# Fitting an antibody to archaeal ribonuclease P protein component 2

A protein surface that mixes acidic, basic and nonpolar side chains poses an awkward chemical problem. A binder must cover the nonpolar groups without stranding nearby charges away from water. Archaeal ribonuclease P protein component 2 presented such a surface to an antibody Fv, made of the variable domains of a heavy chain (HC) and a light chain (LC). All structures and binding effects described here were predicted by computation, not measured.

Target sequence: MILPSSRHKKRYIYFEVISDEKVFKDEVKKGIYDTALRFLGEDGFSKAGIQIVNDNIIRVDSQYKDTMIAVLSLVRRIGEKQIVINTLKTSGSIKKLAKNEVLKKDGKRFSQ

Starting Fv: VH: QVQLQESGPGLVAPSQSLSITCTVSGFSLTSAYDNWVRQPPGKGLEWLGMIYLFDTTRYNSALKSRLSISKDNSKSQVFLKMNSLHTDDTARYYCARDYDDDPMYWGQGTTLTVSS VL: DIVLTQSPASLSASVGETVTITCRASGNVKKYVAWYQQKQGKSPQLLVYSTSKLADGVPSRFSGSGSGTQYSLKINSLQPEDFGSYYCQHLKKAPWTFGGGTKLEIK

The predicted pose of the binder on its target:
């Protein structure tokens, strides 16, 4: 039996994308994943457990929270578009981040 | 479906300030742009500015010195403030939300008359 | 700022006719163009986005096209409910400016 203290815990990062240009959510996802892969390499990327679980929420392994915030600060362009990604808050519980959230258009829900 | 409703004072004297509230319902957490647009009587649409999820804003450069856009996410409200009103600011004021990859969804608008 | 020049400013047409409204941008907007219909006394309603994609519920007699700096909205076989004002908007780079509008009236 593995004790709870030995489990990998998740952190949730709430962010926004600032740009003078229209930036679509799929472009944002690709830019984040591409930057994370380049910064971490394939091994680090796999270990970080990166998942964009809402348009504005990223889930990572808790050990990679600060690394992921650094990765987000490196996403400065998507194609020719200049952007800035602001990290607004983090939490170990998606329910805390999601309690002001309305269901997305496609009806996805979060669980832990 | 996102729905927006504007509310404001209706009539304001010149040199005073405008405050209009937009209440947003039926939405998801997205990288949405909340916009303000106005339309003077019998004239076209003029984009005033936008706000991201928190404090970051962009403004129409001609009006920037007089505009302030803010929001309260806990109440799902977006605010437009405009100082030093002129009679030329008489218009219908709309809020509009850019929702996901969909283009803007508009409120009904609220009329502001600037007159002594 | 990108300026949109919309033409014609007004247009008279009969039911059943086909009309075209144009929108010229002062810079390349890379197909980030939307079109709105506004009936008298009402808020604007989205017709077309991304140059040519119809919004939900918009009849197929509406179509958008264009690239670069030149865009158009075409309305085939005009219906009585199509009369009103039409606006283009670019979404390439803030500010998200509008064209000056086209008033479509019954001949």
């Amino acid at each position: 039996m593995i004790l709870p203290s030995s489990r990998h815990k998740k952190r949730y990062i709430y962010f926004e994308v600032i740009s003078d240009e229209k930036v679509f959510k799929d472009e944002v996802k690709k830019g984040i994943y591409d930057t994370a892969l380049r910064f971490l390499g394939e091994d680090g990327f796999s270990k970080a457990g990166i998942q964009i679980v809402n348009d504005n929420i990223i889930r990572v392994d808790s050990q990679y929270k600060d690394t992921m915030i650094a990765v987000l600060s490196l996403v400065r362009r998507i194609g020719e578009k200049q952007i800035v990604i602001n990290t607004l808050k983090t939490s170990g519980s998606i329910k805390k981040l999601a309690k002001n959230e309305v269901l997305k258009k496609d009806g996805k829900r979060f669980s832990q | 479906q996102v729905q927006l409703q504007e509310s404001g004072p209706g009539l304001v004297a010149p040199s005073q300030s405008l405050s209009i509230t937009c209440t947003v319902s039926g939405f998801s957490l997205t990288s949405a742009y909340d916009n303000w647009v106005r339309q003077p009587p019998g004239k076209g649409l003029e984009w005033l500015g936008m706000i991201y999820l928190f404090d970051t804003t962009r403004y129409n450069s001609a009006l920037k010195s007089r505009l302030s856009i803010s929001k309260d996410n806990s109440k799902s409200q977006v605010f437009l403030k405009m100082n030093s009103l002129h009679t030329d600011d008489t218009a219908r004021y709309y809020c509009a939300r850019d929702y996901d990859d969909d283009p803007m969804y508009w409120g009904q608008g609220t009329t502001l008359t600037v007159s002594s | 700022d990108i300026v949109l020049t919309q033409s014609p400013a007004s247009l008279s047409a009969s039911v059943g006719e086909t009309v075209t409204i144009t929108c010229r941008a002062s810079g390349n907007v890379k197909k980030y163009v939307a079109w709105y219909q506004q009936k008298q006394g009402k808020s604007p309603q989205l017709l077309v986005y991304s140059t040519s994609k119809l919004a939900d519920g918009v009849p197929s007699r509406f179509s958008g096209s264009g690239s670069g700096t030149q865009y158009s909205l075409k309305i085939n076989s005009l219906q009585p409910e199509d009369f009103g004002s039409y606006y283009c908007q670019h979404l390439k780079k803030a500010p998200w400016t509008f064209g000056g509008g086209t008033k479509l009236e019954i001949k």

Residues are numbered sequentially along each chain, not by an antibody convention.

## The CDR-H1 loop

The starting Fv had no reliably modelled position on the target. The first candidate carried HC Leu29→Phe/Ser31→Ala, at residues whose contacts were therefore unknown. Predicted affinity decreased. The placement remained uncertain, leaving no contacts to explain the result, and the starting design was retained.

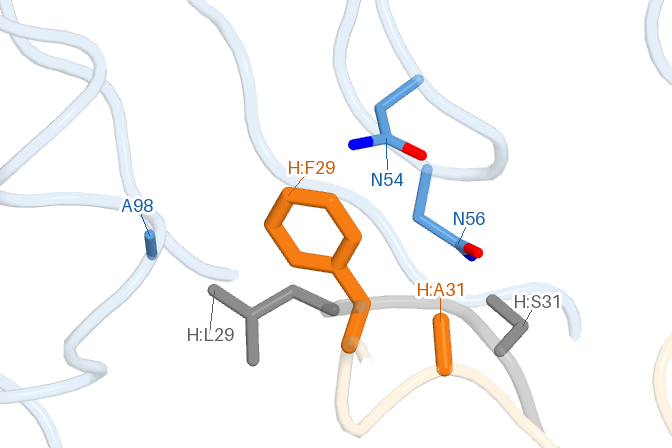
HC Leu29→Phe/Ser31→Ala near target Asn54, Asn56 and Ala98, with the old binder laid onto the new pose, old side chains gray, new ones orange and target residues blue. Only one of the repeated predictions is pictured each time, with dashes for its possible hydrogen bonds; some don't hold up in repeat predictions, and the text doesn't count them.

HC Ser28→Gly altered a neighbor that likewise had no assignable contacts. This mutation was expected to help, and it gave the best design so far. The Fv now took a defined position, with a backbone-to-backbone hydrogen bond between HC Gly28 and target Val102. Glycine tolerates unusual backbone angles, which may have let the loop reach that partner.

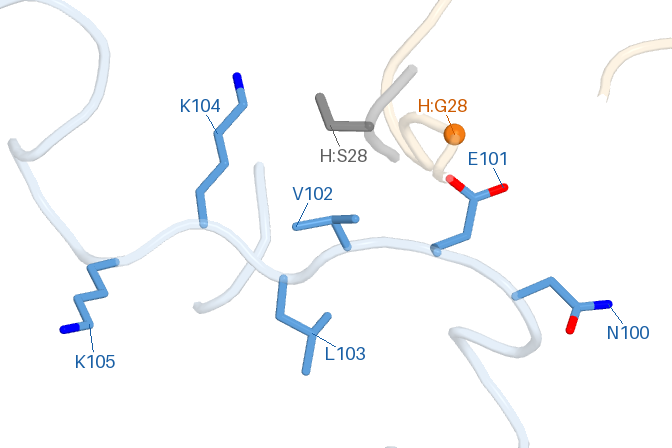
HC Ser28→Gly beside target residues Asn100 to Lys105.

## The CDR-H2 and CDR-H3 loops

HC Tyr99→Glu replaced a ring that rested against target Lys104 and Arg109. Predicted affinity fell sharply, and the mutation was not kept. The model no longer placed the Fv with confidence. Although glutamate complements those charges, the pose at this stage may have depended on the ring's broad contact.

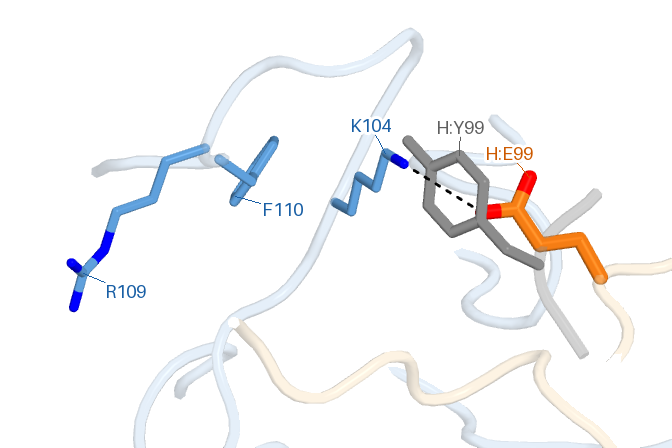
HC Tyr99→Glu with target Lys104, Arg109 and Phe110.

The next candidate combined HC Leu53→Ala/Asp98→Glu. Leu53 lay against target Tyr14, Glu16, Asn56 and Leu88, with its backbone hydrogen-bonded to Glu16, while HC Asp98 only grazed target Lys22. The pair was expected to hurt greatly and was discarded. No dependable pose remained; lost leucine packing was a plausible cause, but the mutations could not be judged separately.

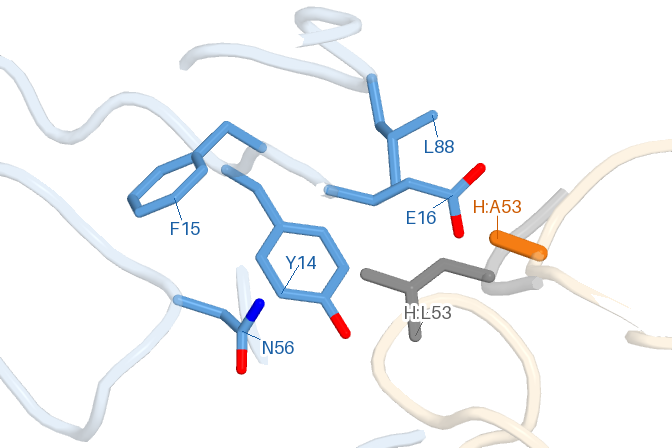
HC Leu53→Ala with target Tyr14, Glu16, Asn56 and Leu88.

In HC Ser31→Ala/Asp101→Glu, the original serine touched target Asn56, and the aspartate met target Phe24 and made a backbone hydrogen bond to Lys22. A large decrease in predicted affinity ruled this candidate out. Its placement was uncertain, so the cause could have been the missing hydroxyl, the longer acid or both.

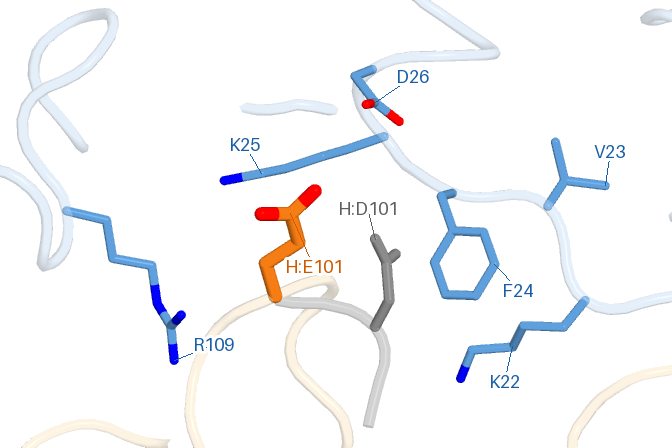
HC Asp101→Glu near target Lys22, Phe24 and Lys25, with the variant laid onto the earlier design's pose.

HC Tyr52→His was paired with LC Tyr49→Ser. HC Tyr52 covered target Ile18 and hydrogen-bonded to the backbone of Ser19, whereas LC Tyr49, in the framework, made no lasting target contact. Predicted affinity dropped steeply, and neither mutation was retained. The pose became unreliable. Histidine may have been too short to serve both roles, though the framework change could also have contributed.

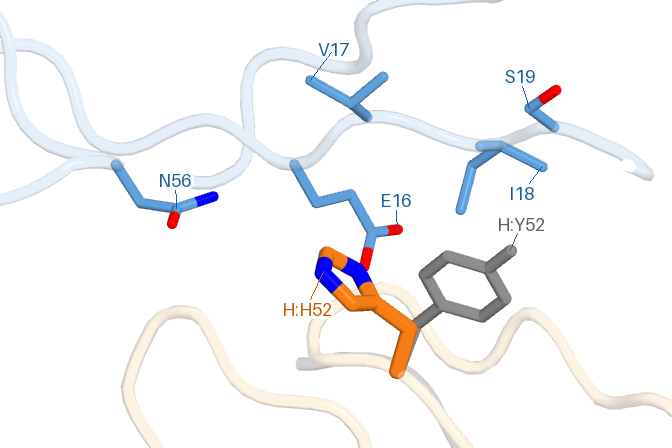
HC Tyr52→His near target Ile18 and Ser19, with the variant laid onto the earlier design's pose.

HC Leu53→Ala was then made alone, shortening the side chain that met target Tyr14, Glu16, Asn56 and Leu88. It was expected to hurt, though less than when paired with HC Asp98→Glu, and was dropped. The pose was again ill-defined, suggesting that a methyl group covered too little of this patch.

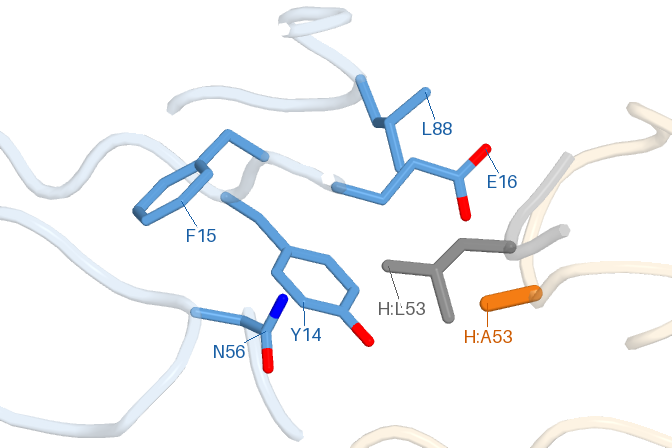
HC Leu53→Ala facing target Tyr14, Glu16, Asn56 and Leu88.

## The CDR-H3 and CDR-L3 loops

HC Tyr99→Glu returned alongside LC Ala94→Leu. The tyrosine lay against target Lys104 and Arg109, and the alanine shared a backbone hydrogen bond with target Asp20. Predicted affinity increased, making this the best design so far.

LC Leu94 kept the hydrogen bond and added packing against Asp20, while HC Glu99 had no stable partner. The Fv shifted, giving up contacts from HC Phe27, Thr30 and Ser31 to target Val102, Tyr14 and Asn56, respectively. Since the glutamate alone had fared poorly, the leucine made the difference here, perhaps by supporting a pose that did not need the tyrosine.

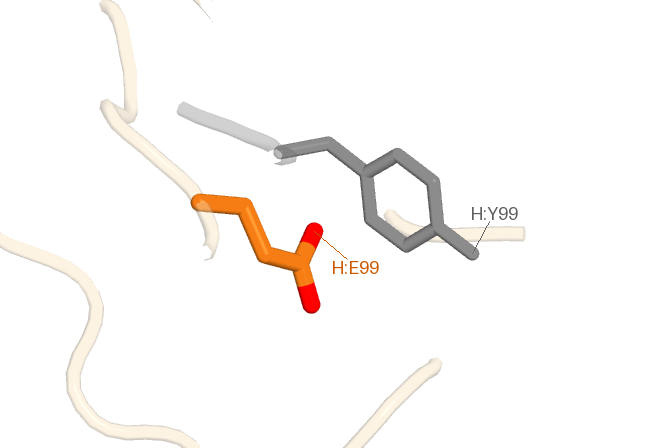
HC Tyr99→Glu, with the old binder laid onto the new pose and no target residue close enough to be drawn.

LC Lys92→Leu removed a charge that formed a salt bridge with target Glu21, at a position whose backbone bonded to that of target Lys22. The mutation was expected to hurt and was set aside. The backbone bond survived, but the salt bridge did not. A shift in pose brought HC Leu29 against target Ile57 and Ala98, apparently without making up for the lost charge pair.

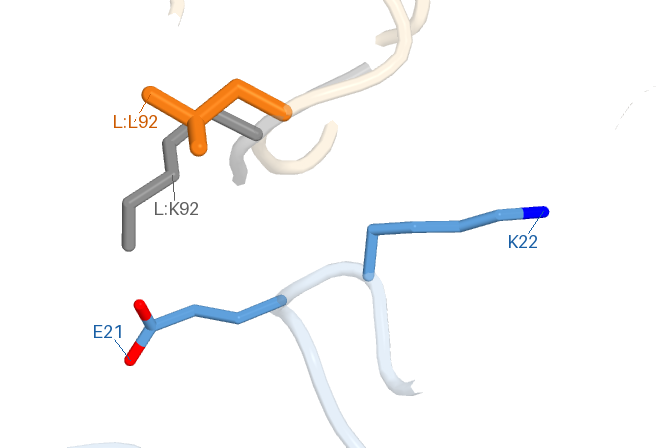
LC Lys92→Leu with target Glu21 and Lys22.

Next door, LC Leu91→Gln changed a residue that only brushed target Lys22. Predicted affinity was essentially unchanged, so leucine stayed. Although the pose moved, glutamine made similarly faint contact, which probably explained the indifference to polarity.

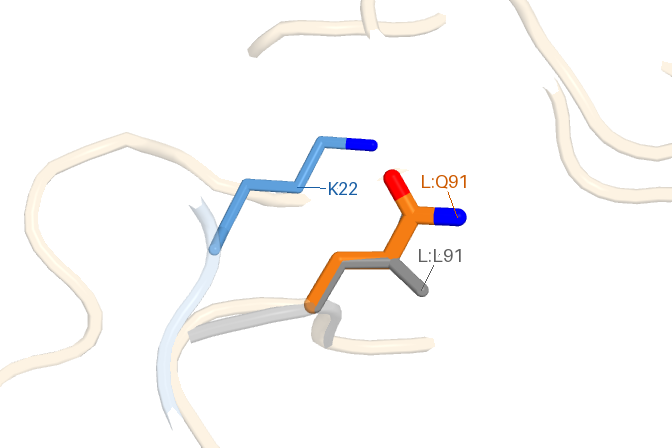
LC Leu91→Gln near target Lys22, with the old binder laid onto the new pose.

## Loops and framework facing the target's charged residues

Another candidate joined HC Ser31→Glu with LC Leu94→Gly. The serine now lightly touched target Asp55 and Asn56, and the leucine held target Asp20 through packing and a backbone bond. The combination was expected to hurt severely and was rejected. No trustworthy pose emerged. Repulsion from Asp55 and loss of the leucine's packing were both possible causes.

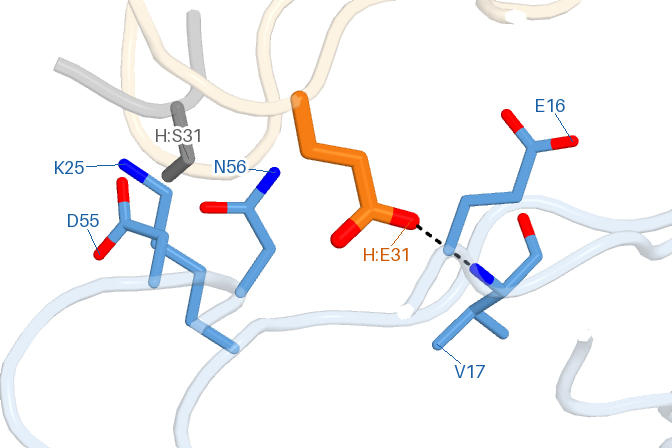
HC Ser31→Glu near target Lys25, Asp55 and Asn56.

HC Arg58→Lys exchanged one base for another at a salt bridge with target Asp20. Predicted affinity hardly moved, and arginine was retained. Lysine preserved the bridge, suggesting that charge mattered more than shape. New contacts from HC Ser31 to target Asn56 and HC Tyr52 to target Val17 brought no clear net benefit.

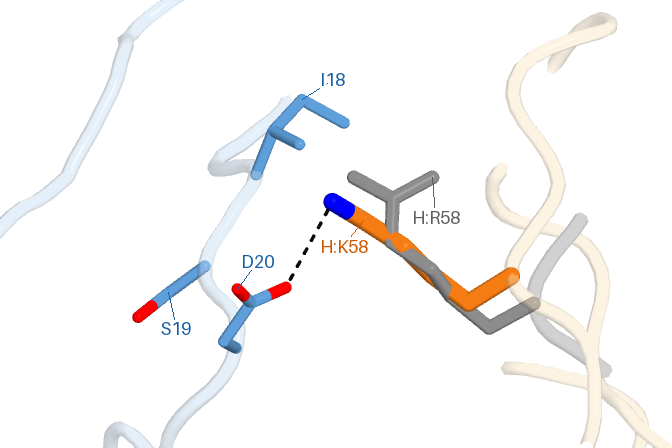
HC Arg58→Lys with target Ile18, Ser19 and Asp20.

HC Asp98→Glu and LC Tyr49→Phe altered residues that both lacked a persistent target contact in this pose. Together they were expected to help, and the candidate became the best design so far.

HC Glu98 formed a salt bridge with target Lys22, plausibly because its extra methylene gave it the reach, while LC Phe49 stayed off the target. HC Leu29 also gained packing with target Tyr14, HC Tyr52 met target Val17, and the HC Ser31 backbone bonded to target Asn56. Neither mutation was tested alone, so the credit belonged to the pair.

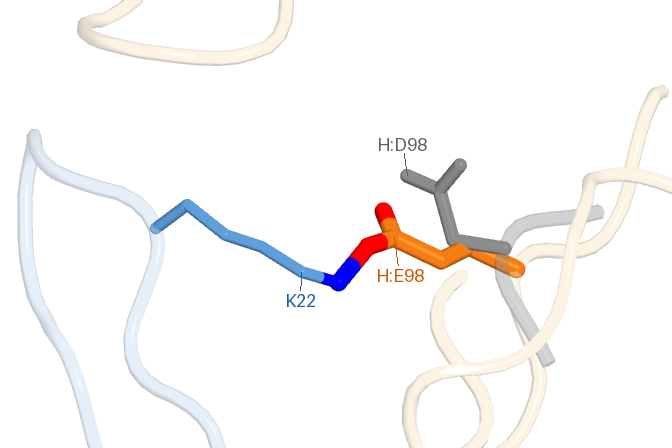
HC Asp98→Glu with target Lys22.

## The CDR-L3 and CDR-H2 contact patches

LC Lys92→Leu/Trp96→Tyr changed both the salt-bridge partner of target Glu21 and the ring lying against target Lys22. Predicted affinity decreased, and the pair was not adopted. LC Leu92 kept only its backbone bond to Lys22, and LC Tyr96 scarcely reached that lysine. Either loss could have contributed.

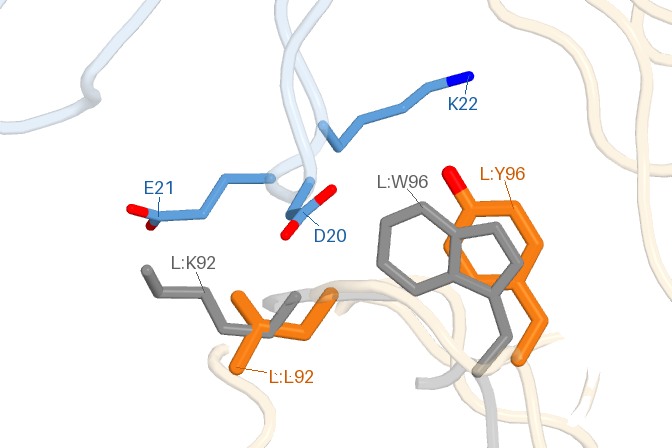
LC Lys92→Leu/Trp96→Tyr with target Asp20, Glu21 and Lys22.

LC Lys92→Leu was also made singly in this design, where the lysine still paired with target Glu21. It was again expected to hurt, and lysine stayed. The backbone bond persisted, but this salt bridge vanished, as did the one from HC Glu98 to target Lys22 and the packing of HC Leu29 against target Tyr14. HC Asp101 gained a backbone bond to Lys22, and HC Asp100 escaped the like charge of target Asp55. The missing bridge to Glu21, common to every leucine variant here, was the likeliest cause.

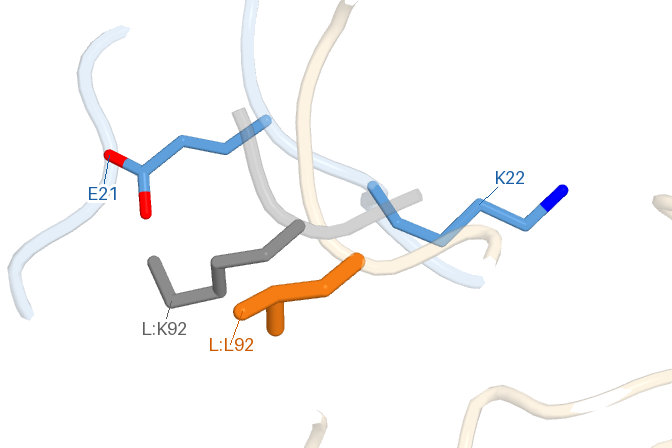
LC Lys92→Leu beside target Glu21 and Lys22.

HC Leu53→Ala was revisited with the leucine now nestled against target Tyr14, Glu16 and Asn56. The decrease in predicted affinity was large, and leucine was kept. Alanine retained the backbone bond to Glu16 but lost the packing. The Fv shifted, parting HC Ser31 from target Asn56 and HC Tyr52 from target Val17. The leucine's bulk thus appeared to seat its neighbors as well.

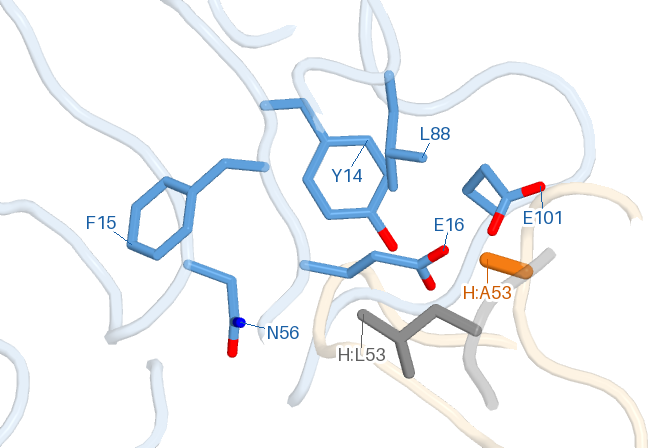
HC Leu53→Ala among target Tyr14, Glu16, Asn56, Leu88 and Glu101.

Combining HC Leu53→Ala with LC Trp96→Tyr reduced both the side chain at that patch and the ring against target Lys22. This candidate was expected to hurt badly and was discarded. HC Ala53 kept only its backbone bond, and LC Tyr96 had no consistent contact. HC Phe54 reached target Tyr14, but HC Leu29 left it, and the same HC Ser31 and Tyr52 contacts were lost. Alanine alone had been similarly costly, so it probably accounted for much of the effect.

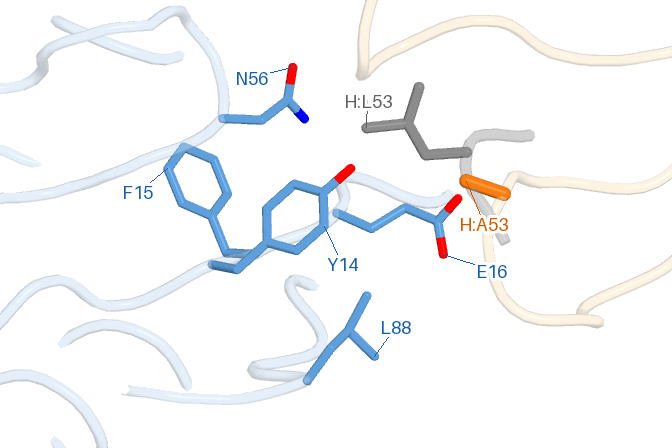
HC Leu53→Ala with target Tyr14, Phe15, Glu16, Asn56 and Leu88.

LC Trp96→Tyr by itself swapped the indole resting against target Lys22 for a smaller ring. Predicted affinity decreased, so tryptophan remained. Tyrosine did not hold the lysine, and HC Leu29 lost touch with target Tyr14. The broader indole probably offered a better surface for the lysine's hydrocarbon chain and positive charge.

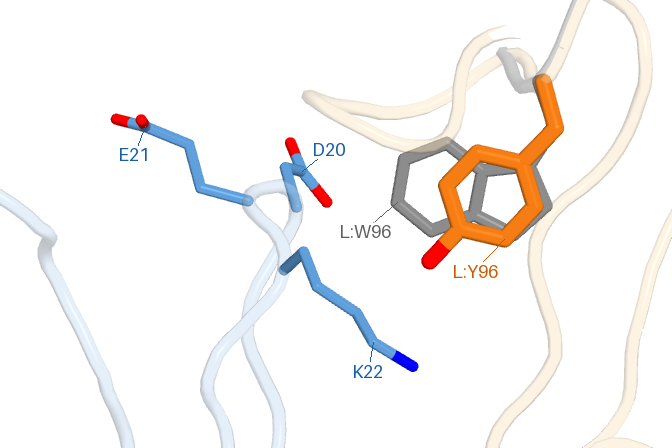
LC Trp96→Tyr with target Asp20, Glu21 and Lys22.

## The assembled interface

The best design overall carried HC Ser28→Gly/Asp98→Glu/Tyr99→Glu and LC Tyr49→Phe/Ala94→Leu. Its predicted affinity was far above that of the start, although its interface was modelled with only moderate confidence.

Final Fv: VH: QVQLQESGPGLVAPSQSLSITCTVSGFGLTSAYDNWVRQPPGKGLEWLGMIYLFDTTRYNSALKSRLSISKDNSKSQVFLKMNSLHTDDTARYYCAREEDDDPMYWGQGTTLTVSS VL: DIVLTQSPASLSASVGETVTITCRASGNVKKYVAWYQQKQGKSPQLLVFSTSKLADGVPSRFSGSGSGTQYSLKINSLQPEDFGSYYCQHLKKLPWTFGGGTKLEIK

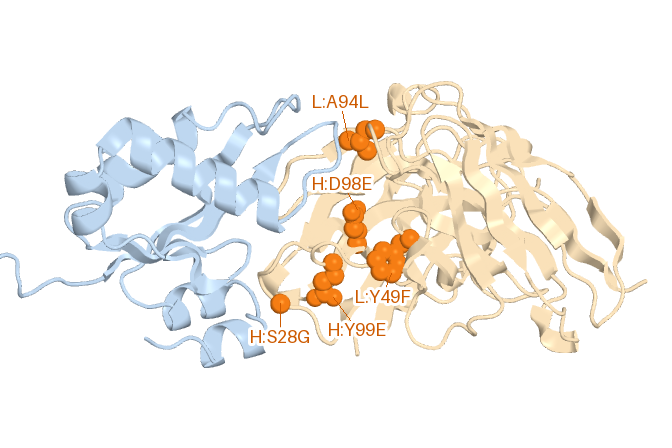
The whole final complex, with the target pale blue, the binder pale orange and side chains that differ from the start as orange spheres.

Along the target's strands, the predictions favored substantial nonpolar side chains: HC Leu53 against Tyr14, Glu16 and Asn56, and, on less direct evidence, HC Tyr52 over Val17 and Ile18. Glycine was preferred to serine at HC position 28.

At the target loop from Asp20 to Lys22, they favored complementary charge backed by packing. Asp20 took arginine or lysine at HC position 58, with LC Leu94 alongside. Glu21 called for LC Lys92, and Lys22 was met by LC Trp96 and HC Glu98. In the final model HC Glu99 and Asp100 also paired with target Lys104, although Asp100 remained close to the like-charged target Asp55.

The predictions argued against trimming HC Leu53, removing the charge of LC Lys92 or shrinking LC Trp96, even where backbone hydrogen bonds survived. They also cautioned against choosing by charge alone, since glutamate at HC position 99 was favored only in the company of LC Leu94.